Interviewer: The starting design is a nanobody against a DUF6881 domain-containing protein from Pseudomonadota.

Target: MSSYIYSKWHNSPENYPVEFYSELNNDRFETRKVEIFKDGSLGFASQKASSKTTKLGIAAVPPLNEIANQAEFDIKTITPQQFEAKWKEATEK

Starting nanobody: QLQLVESGGGLVQAGGSMRLSCAASRNTIDLFMGWHRQAPGKQRELVAIIIDGITDYADSVKGRFTISRDNTKNTVYLQMNSLKVEDTAVYYCAAIDAEVLRAYWGQGTQVTVSS

In silico complex, binder last:
């Protein structure tokens, strides 16, 4: 069963993503990801395809409370529908 | 586990220079290393960040501050030139692992710029 999260990196560098939409498997590894950059452009990644600079992480994503306890990041669960809408926006070109 | 130990803060006159150092307890080659600051009554803000030799700076410090890294010493530096009173803040060294959204922080060092 996949889980879906949204996260934000408040002080990301100019050419790095600000917001992330992530699909995680049961072991908390990323299976799909959308990245949102400061200029509003989108990157995406899955095992089969990715945009130019976006890659799936190779480490399990920590439990949400460990991330949420850090002022640098916001994180929350999202619905599959919220993820799929963003995924469609990123991949339909 | 990553420990960051800062040095170099203090009092300096406006127009002067100061160099901050941040020693890491282990290899940080895959981490975003950087400096943040928090002035009285303000939120903590990014000052400079470096990854793979690529640097980025807050607009307020561009052209005056330079971040650099010595990976053989696991040390990051912030050279601050042409200092202004508004640069007065506590400066924090940070290491960010963006893949897993983990941040590591030093204890902070006070930089005070007097007119």
């Amino acid at each position: 069963m996949s889980s879906y999260i949204y996260s934000k990196w408040h002080n990301s560098p100019e050419n790095y993503p600000v917001e992330f939409y992530s699909e995680l498997n049961n072991d908390r590894f990323e299976t799909r990801k959308v990245e949102i950059f400061k200029d509003g452009s989108l990157g995406f990644a899955s095992q089969k395809a990715s945009s130019k600079t976006t890659k799936l992480g190779i480490a399990a994503v920590p439990p949400l409370n460990e991330i949420a306890n850090q002022a640098e990041f916001d994180i929350k669960t999202i619905t599959p529908q919220q993820f799929e809408a963003k995924w469609k926006e990123a991949t339909e070109k | 586990q990553l420990q960051l130990v800062e040095s170099g803060g203090g009092l300096v006159q406006a127009g002067g220079s100061m160099r901050l150092s941040c020693a890491a307890s282990r290899n940080t080659i895959d981490l975003f290393m950087g400096w943040h600051r928090q002035a009285p009554g303000k939120q903590r803000e990014l000052v400079a960040i470096i990854i793979d030799g690529i640097t980025d700076y807050a607009d307020s410090v561009k052209g005056r501050f330079t971040i650099s890294r010595d990976n053989t010493k696991n040390t990051v530096y912030l050279q601050m030139n042409s200092l202004k009173v508004e640069d007065t803040a506590v400066y924090y060294c940070a290491a960010i692992d963006a893949e897993v959204l983990r941040a590591y922080w030093g204890q902070g060092t006070q930089v005070t710029v007097s007119s």

How does it sit?

Designer: All structures and binding effects here are model predictions, so experiments might disagree. Numbering runs sequentially along each chain, without an antibody scheme.

The binder's F32 in CDR1, with I96 and A98 in CDR3, gathers around W9 on a target strand. In CDR2, I49 and D56 meet the target's loop residues P13 and E14. Further along CDR3, V100 touches target P62, L101 lies against target I67 and F73, and R102 forms a salt bridge with target E66. Framework residues L46 and W105 reach target N11 and E72.

Interviewer: Take D56→E together with V100→I. Is predicted binding stronger or weaker?

Designer: Stronger, and this variant becomes the parent, the design that subsequent mutations are made on and compared with. E56 keeps aspartate's hydrogen bond to the backbone of target E14, still near that residue's negative charge, and adds contact with target P13. I100 rests on target P62 as valine does. Either larger side chain might fit more snugly, but this pair cannot separate their effects.

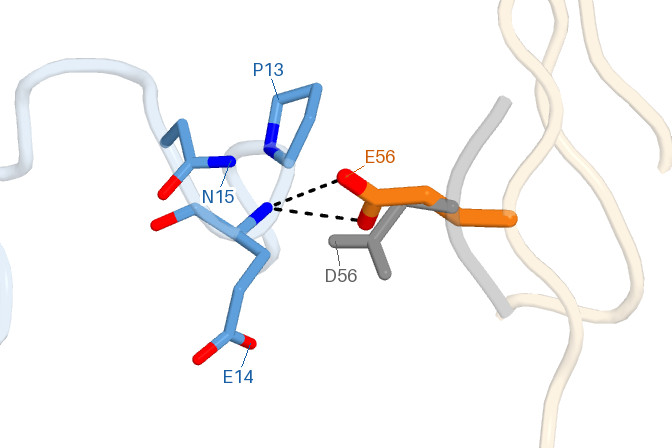
D56→E is shown beside target P13, E14 and N15, with the old side chain gray, the new one orange and target residues blue. The close-ups each come from a single predicted structure, whose polar contacts are dashed; some don't hold up in repeat predictions, and the text doesn't count them.

Interviewer: Would E56→Y likely compromise the binder's hold?

Designer: Yes, the predicted hold loosens. Glutamate touches target P13 and bonds to the E14 backbone, while the tyrosine variant has no reliable placement. A bulky ring may be a poor substitute for that carboxylate.

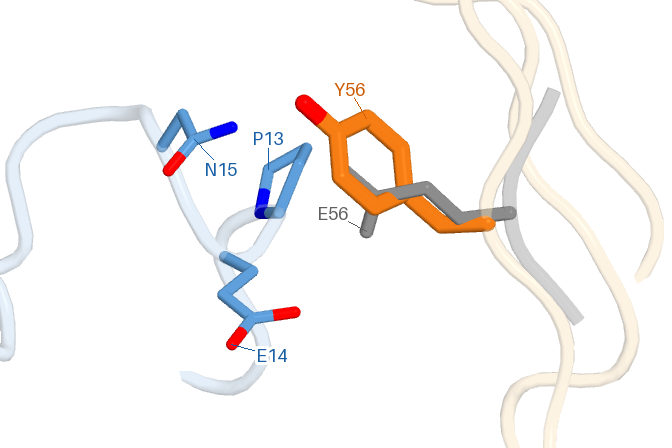
E56→Y is shown with target P13, E14 and N15.

Interviewer: True or false: E56→R makes this a weaker binder in the predictions.

Designer: True, so E56 stays. A positive charge near target E14 looks attractive, but the model cannot settle on a bound arrangement. Glutamate's hydrogen bond is to the target backbone, so accepting that bond, which arginine's side chain cannot do, may matter more than pairing charges.

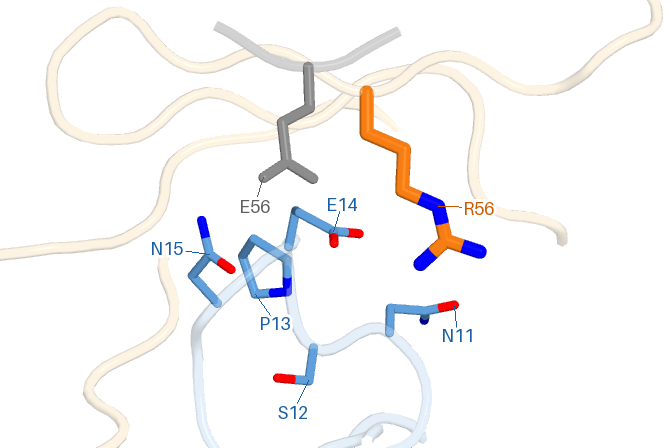
E56→R is shown along the target stretch from N11 to N15.

Interviewer: What happens to affinity with E99→T and R102→N together?

Designer: Predicted affinity falls. In the parent's CDR3, E99 touches target G57 and R102 pairs with target E66. The variant's geometry is uncertain. Neutral asparagine cannot form a salt bridge, which is a plausible cost, though either mutation could be responsible.

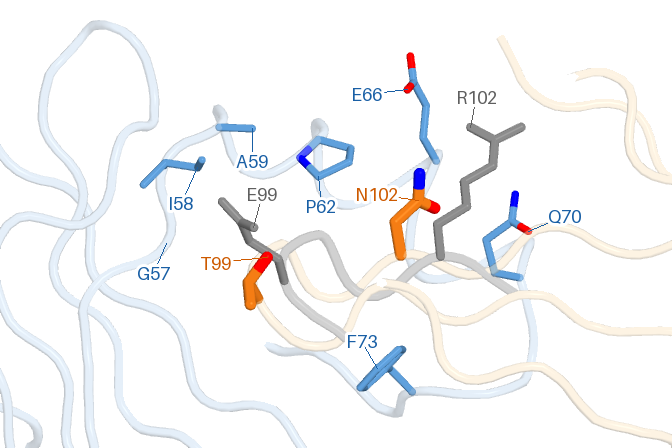
E99→T and R102→N are shown with target residues including G57, P62 and E66.

Interviewer: Pick the word for A103→N: stronger or weaker?

Designer: Weaker, by a large predicted margin. A103 in CDR3 hydrogen-bonds through its backbone to target Q70. There is no trustworthy structure with asparagine, but such a close backbone approach may leave little room for a larger side chain.

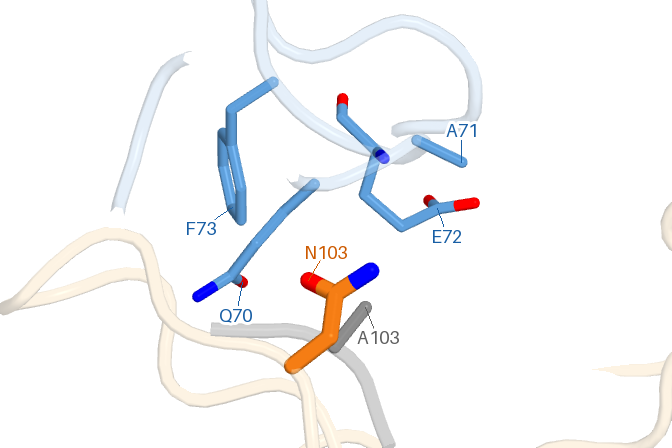
A103→N is shown with target Q70, A71, E72 and F73.

Interviewer: Is I96→N likely to loosen the hold?

Designer: Yes, computed binding weakens. Isoleucine lays a hydrocarbon surface against target W9, and a polar amide probably suits that ring less well. The variant's own contacts are too uncertain to describe.

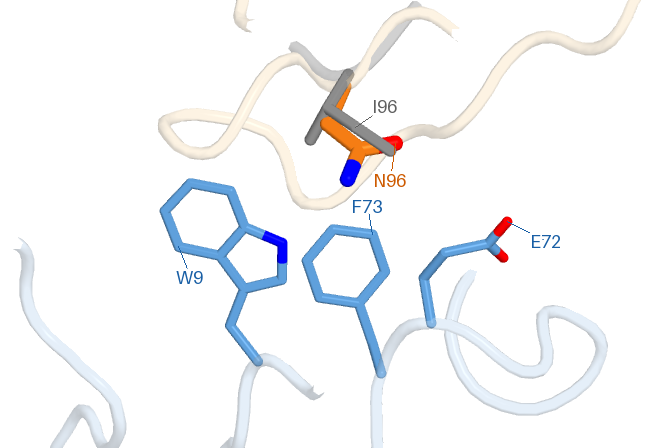
I96→N is shown with target W9, E72 and F73.

Interviewer: True or false: A98→F weakens binding.

Designer: True, as modelled. Alanine already reaches target W9 with just a methyl group, so phenylalanine may crowd the site. Without a dependable pose for the variant, that remains an inference.

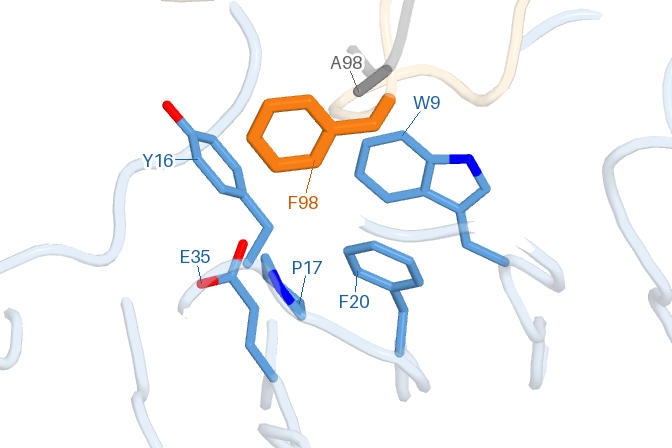
A98→F is shown among target W9, Y16, P17, F20 and E35.

Interviewer: What does E56→V do to affinity?

Designer: Predicted affinity falls sharply, and no clear binding arrangement emerges. Valine removes the like charge near target E14, but its side chain cannot replace glutamate's hydrogen bond to that residue's backbone. The trade appears poor.

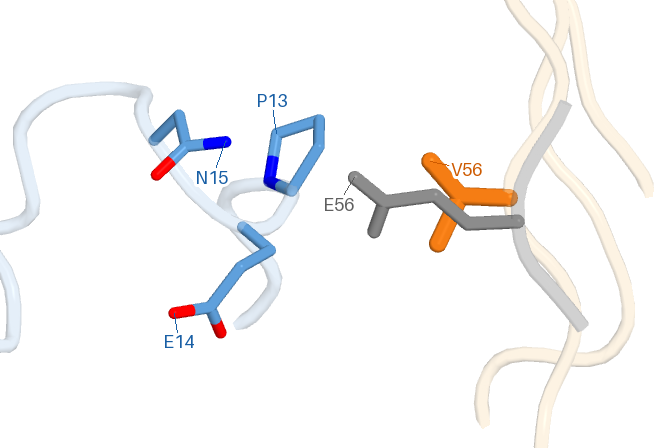
E56→V is shown with target P13, E14 and N15.

Interviewer: Stronger or weaker with T55→A?

Designer: Stronger in the prediction, so A55 joins the parent. Neither threonine nor alanine at this CDR2 position makes lasting contact with the target, so the contacts don't explain the gain. An effect on the loop's shape is possible.

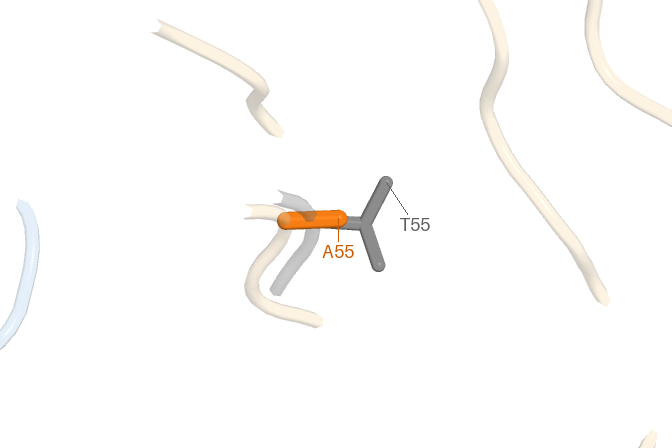
T55→A is shown with no target residue close enough to draw.

Interviewer: Would F32→Y likely compromise the hold?

Designer: Yes, the modelled hold is far weaker. Phenylalanine nestles against target W9, P13 and Y16. Tyrosine keeps W9 and Y16 but loses P13, and the binder's L46 parts from target N11. The added hydroxyl may not fit this largely nonpolar spot without shifting the binder.

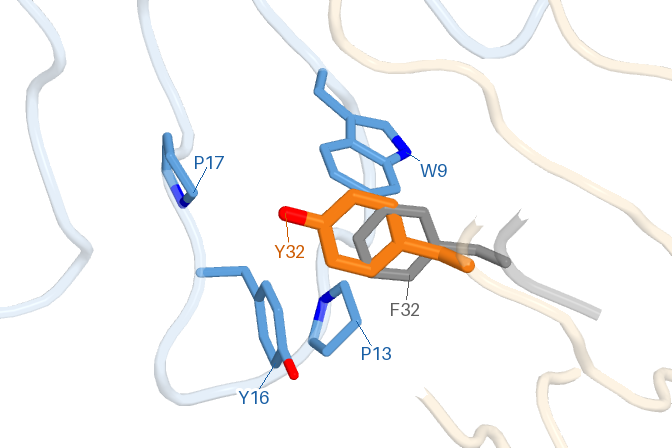
F32→Y is shown with target W9, P13, Y16 and P17.

Interviewer: True or false: I51→R makes a weaker binder.

Designer: False. It is predicted to bind more strongly, and R51 is carried forward. Isoleucine at this CDR2 position rests against target Y16, whereas arginine only grazes it. Less contact doesn't account for the improvement, though a charged side chain may be comfortable at the interface's edge.

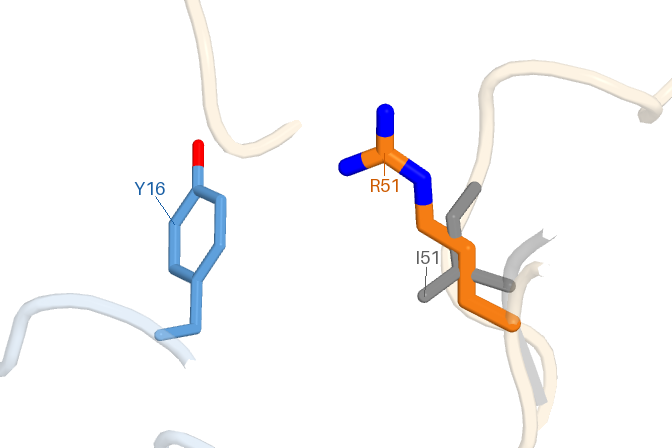
I51→R is shown beside target Y16.

Interviewer: What happens to affinity when L101→W is introduced?

Designer: Computed affinity rises, and W101 enters the parent. Leucine touches target I67 and F73. Tryptophan gives up I67 but reaches target I5, S7, F20, V61 and I75, keeping F73 and the backbone hydrogen bond to Q70. Its broad ring seems to fill a mostly hydrophobic hollow over the target's strands. The binder's R102 also gains contact with target P62, while its E99 loses contact with target G57 and a hydrogen bond to the backbone of target I58.

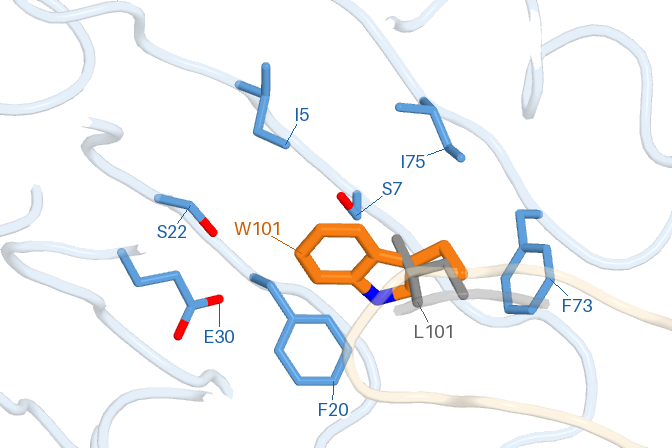
L101→W is shown with target residues including I5, S7, F20, F73 and I75.

Interviewer: Which word fits W101→V, stronger or weaker?

Designer: Much weaker, by prediction. Valine retains target S7, F73 and I75 and the backbone bond to Q70, but no longer reaches I5, F20 or V61. It picks up target I67, and the binder's I100 meets target A59, yet these apparently cannot make up for the space the ring leaves empty.

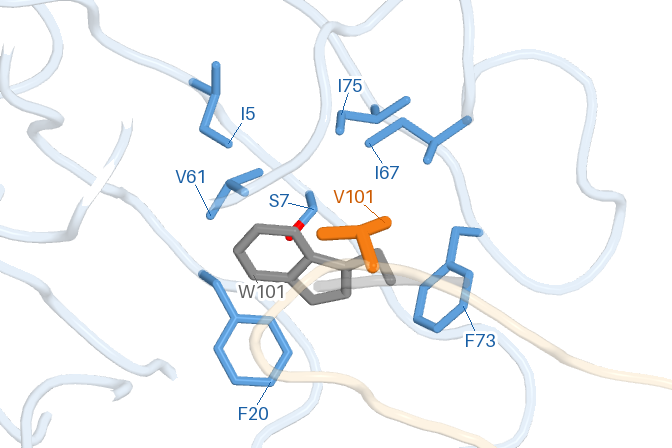
W101→V is shown with target I5, S7, F20, V61, I67, F73 and I75.

Interviewer: On this parent, would I96→N compromise the hold?

Designer: Yes, the expected loss is large. I96 now touches target W9, E72 and F73, and asparagine keeps only W9. The binder's A103 and W105 pick up target E72 and its W101 meets target I67, while its R102 leaves target P62. Asparagine fares poorly on both parents, suggesting that a hydrophobic side chain belongs beside these aromatic rings.

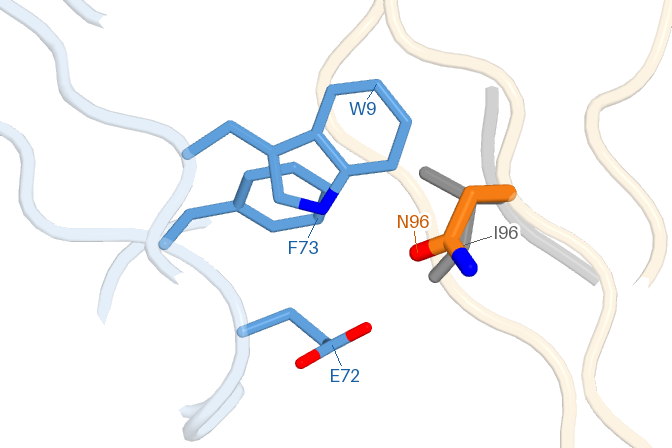
I96→N is shown beside target W9, E72 and F73.

Interviewer: True or false: F32→M with I100→W weakens binding.

Designer: True, and greatly so in the model, which cannot place this variant with confidence. Methionine removes the ring that meets target W9, P13 and Y16, and tryptophan may be too bulky where isoleucine meets target P62. Their separate costs are unknown.

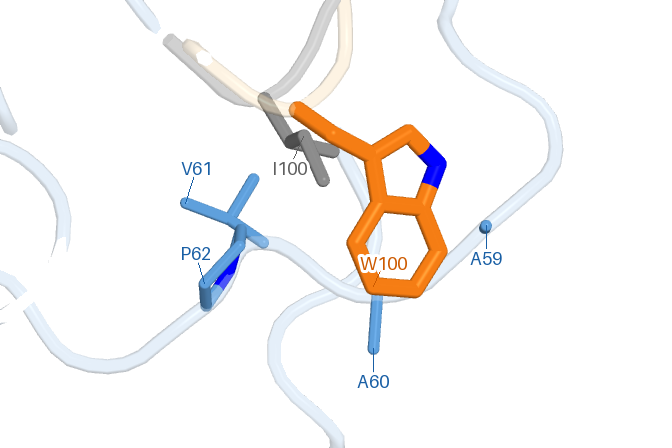
I100→W is shown with target A59, A60, V61 and P62.

Interviewer: How does affinity respond to F32→V?

Designer: It drops steeply in the prediction. Valine still touches target W9, P13 and Y16, but the binder's L46, I49 and I96 lose target N11, W9 and E72, respectively. Binder R51 gains packing and a hydrogen bond with target Y16, and binder W101 meets target I67, without rescuing it. Phenylalanine's size and flat face may help seat the surrounding interface.

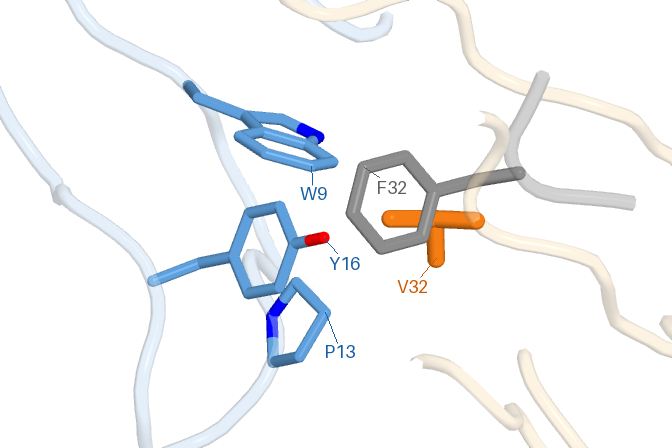
F32→V is shown with target W9, P13 and Y16.

Interviewer: Is binding stronger or weaker with R102→L?

Designer: Far weaker, as computed. Arginine lies along target P62 and I67 and forms the salt bridge with E66 on the target's helix. Leucine merely brushes target E66, I67, Q70 and F73. Binder A103 gains target E72, but binder I49 and A98 lose target W9 and Y16, respectively. The site seems to reward both reach and positive charge.

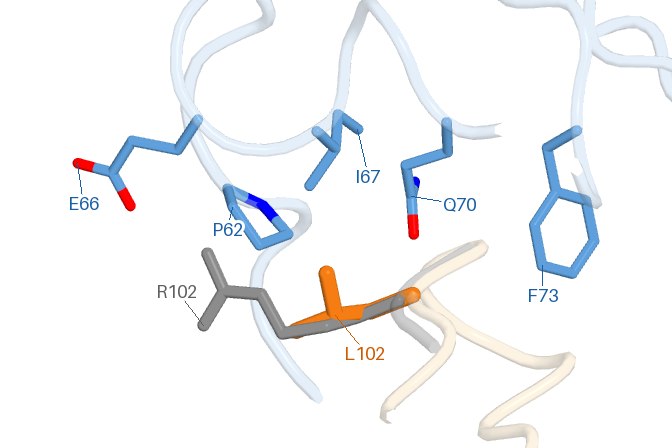
R102→L is shown with target P62, E66, I67, Q70 and F73.

Interviewer: Would E56→D likely compromise the hold?

Designer: Unlikely. The predicted hold stays about the same, and the parent keeps E56. Aspartate preserves the contact with target P13 and the bond to the E14 backbone, though it loses packing against E14 and sits near its charge. This hints that V100→I supplies the gain in the earlier pair, although the surrounding sequence now differs.

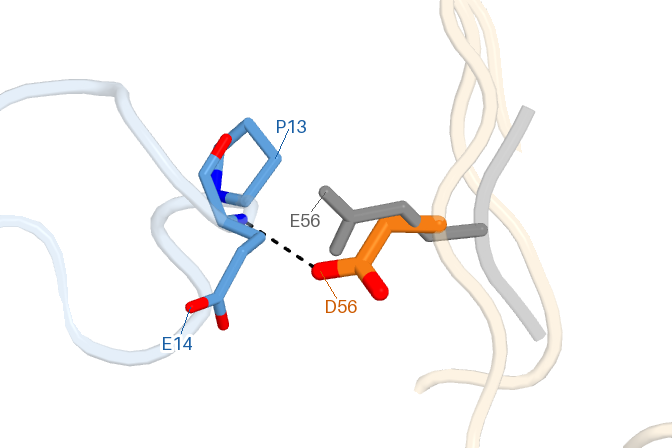
E56→D is shown with target P13 and E14.

Interviewer: Which design ranks best overall?

Designer: The one carrying I51→R, T55→A, D56→E, V100→I and L101→W. It is predicted to bind far better than the start, with a confidently modelled interface.

Its sequence is: QLQLVESGGGLVQAGGSMRLSCAASRNTIDLFMGWHRQAPGKQRELVAIIRDGIAEYADSVKGRFTISRDNTKNTVYLQMNSLKVEDTAVYYCAAIDAEIWRAYWGQGTQVTVSS

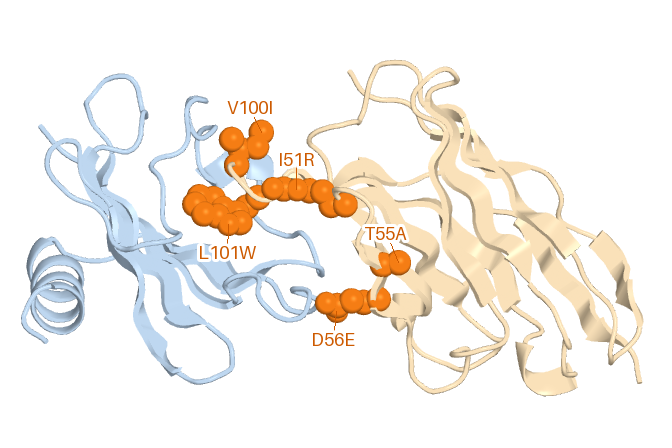
The whole final complex is shown with the target pale blue, the binder pale orange and side chains that differ from the start as orange spheres.

Interviewer: What does this target want from a binder?

Designer: The predictions favor covering two largely hydrophobic areas. Around target W9, P13 and Y16, they prefer phenylalanine at binder position 32, supported by hydrophobic I96 and small A98. Over target I5, F20, F73 and I75, they prefer tryptophan at binder position 101, with neighboring I100 on target P62.

Beside these areas, they favor arginine at 102 for target E66, either acidic residue at 56 for the target's E14 backbone, and alanine at 103, where the binder's backbone meets target Q70. The binder's A55 and R51 are favored too, for reasons the contacts leave open.

They disfavor adding a hydroxyl to the binder's F32 or shrinking it, a polar amide at 96, extra bulk at 98 or 103, a small side chain at 101, and giving up the carboxylate at 56 or the arginine at 102.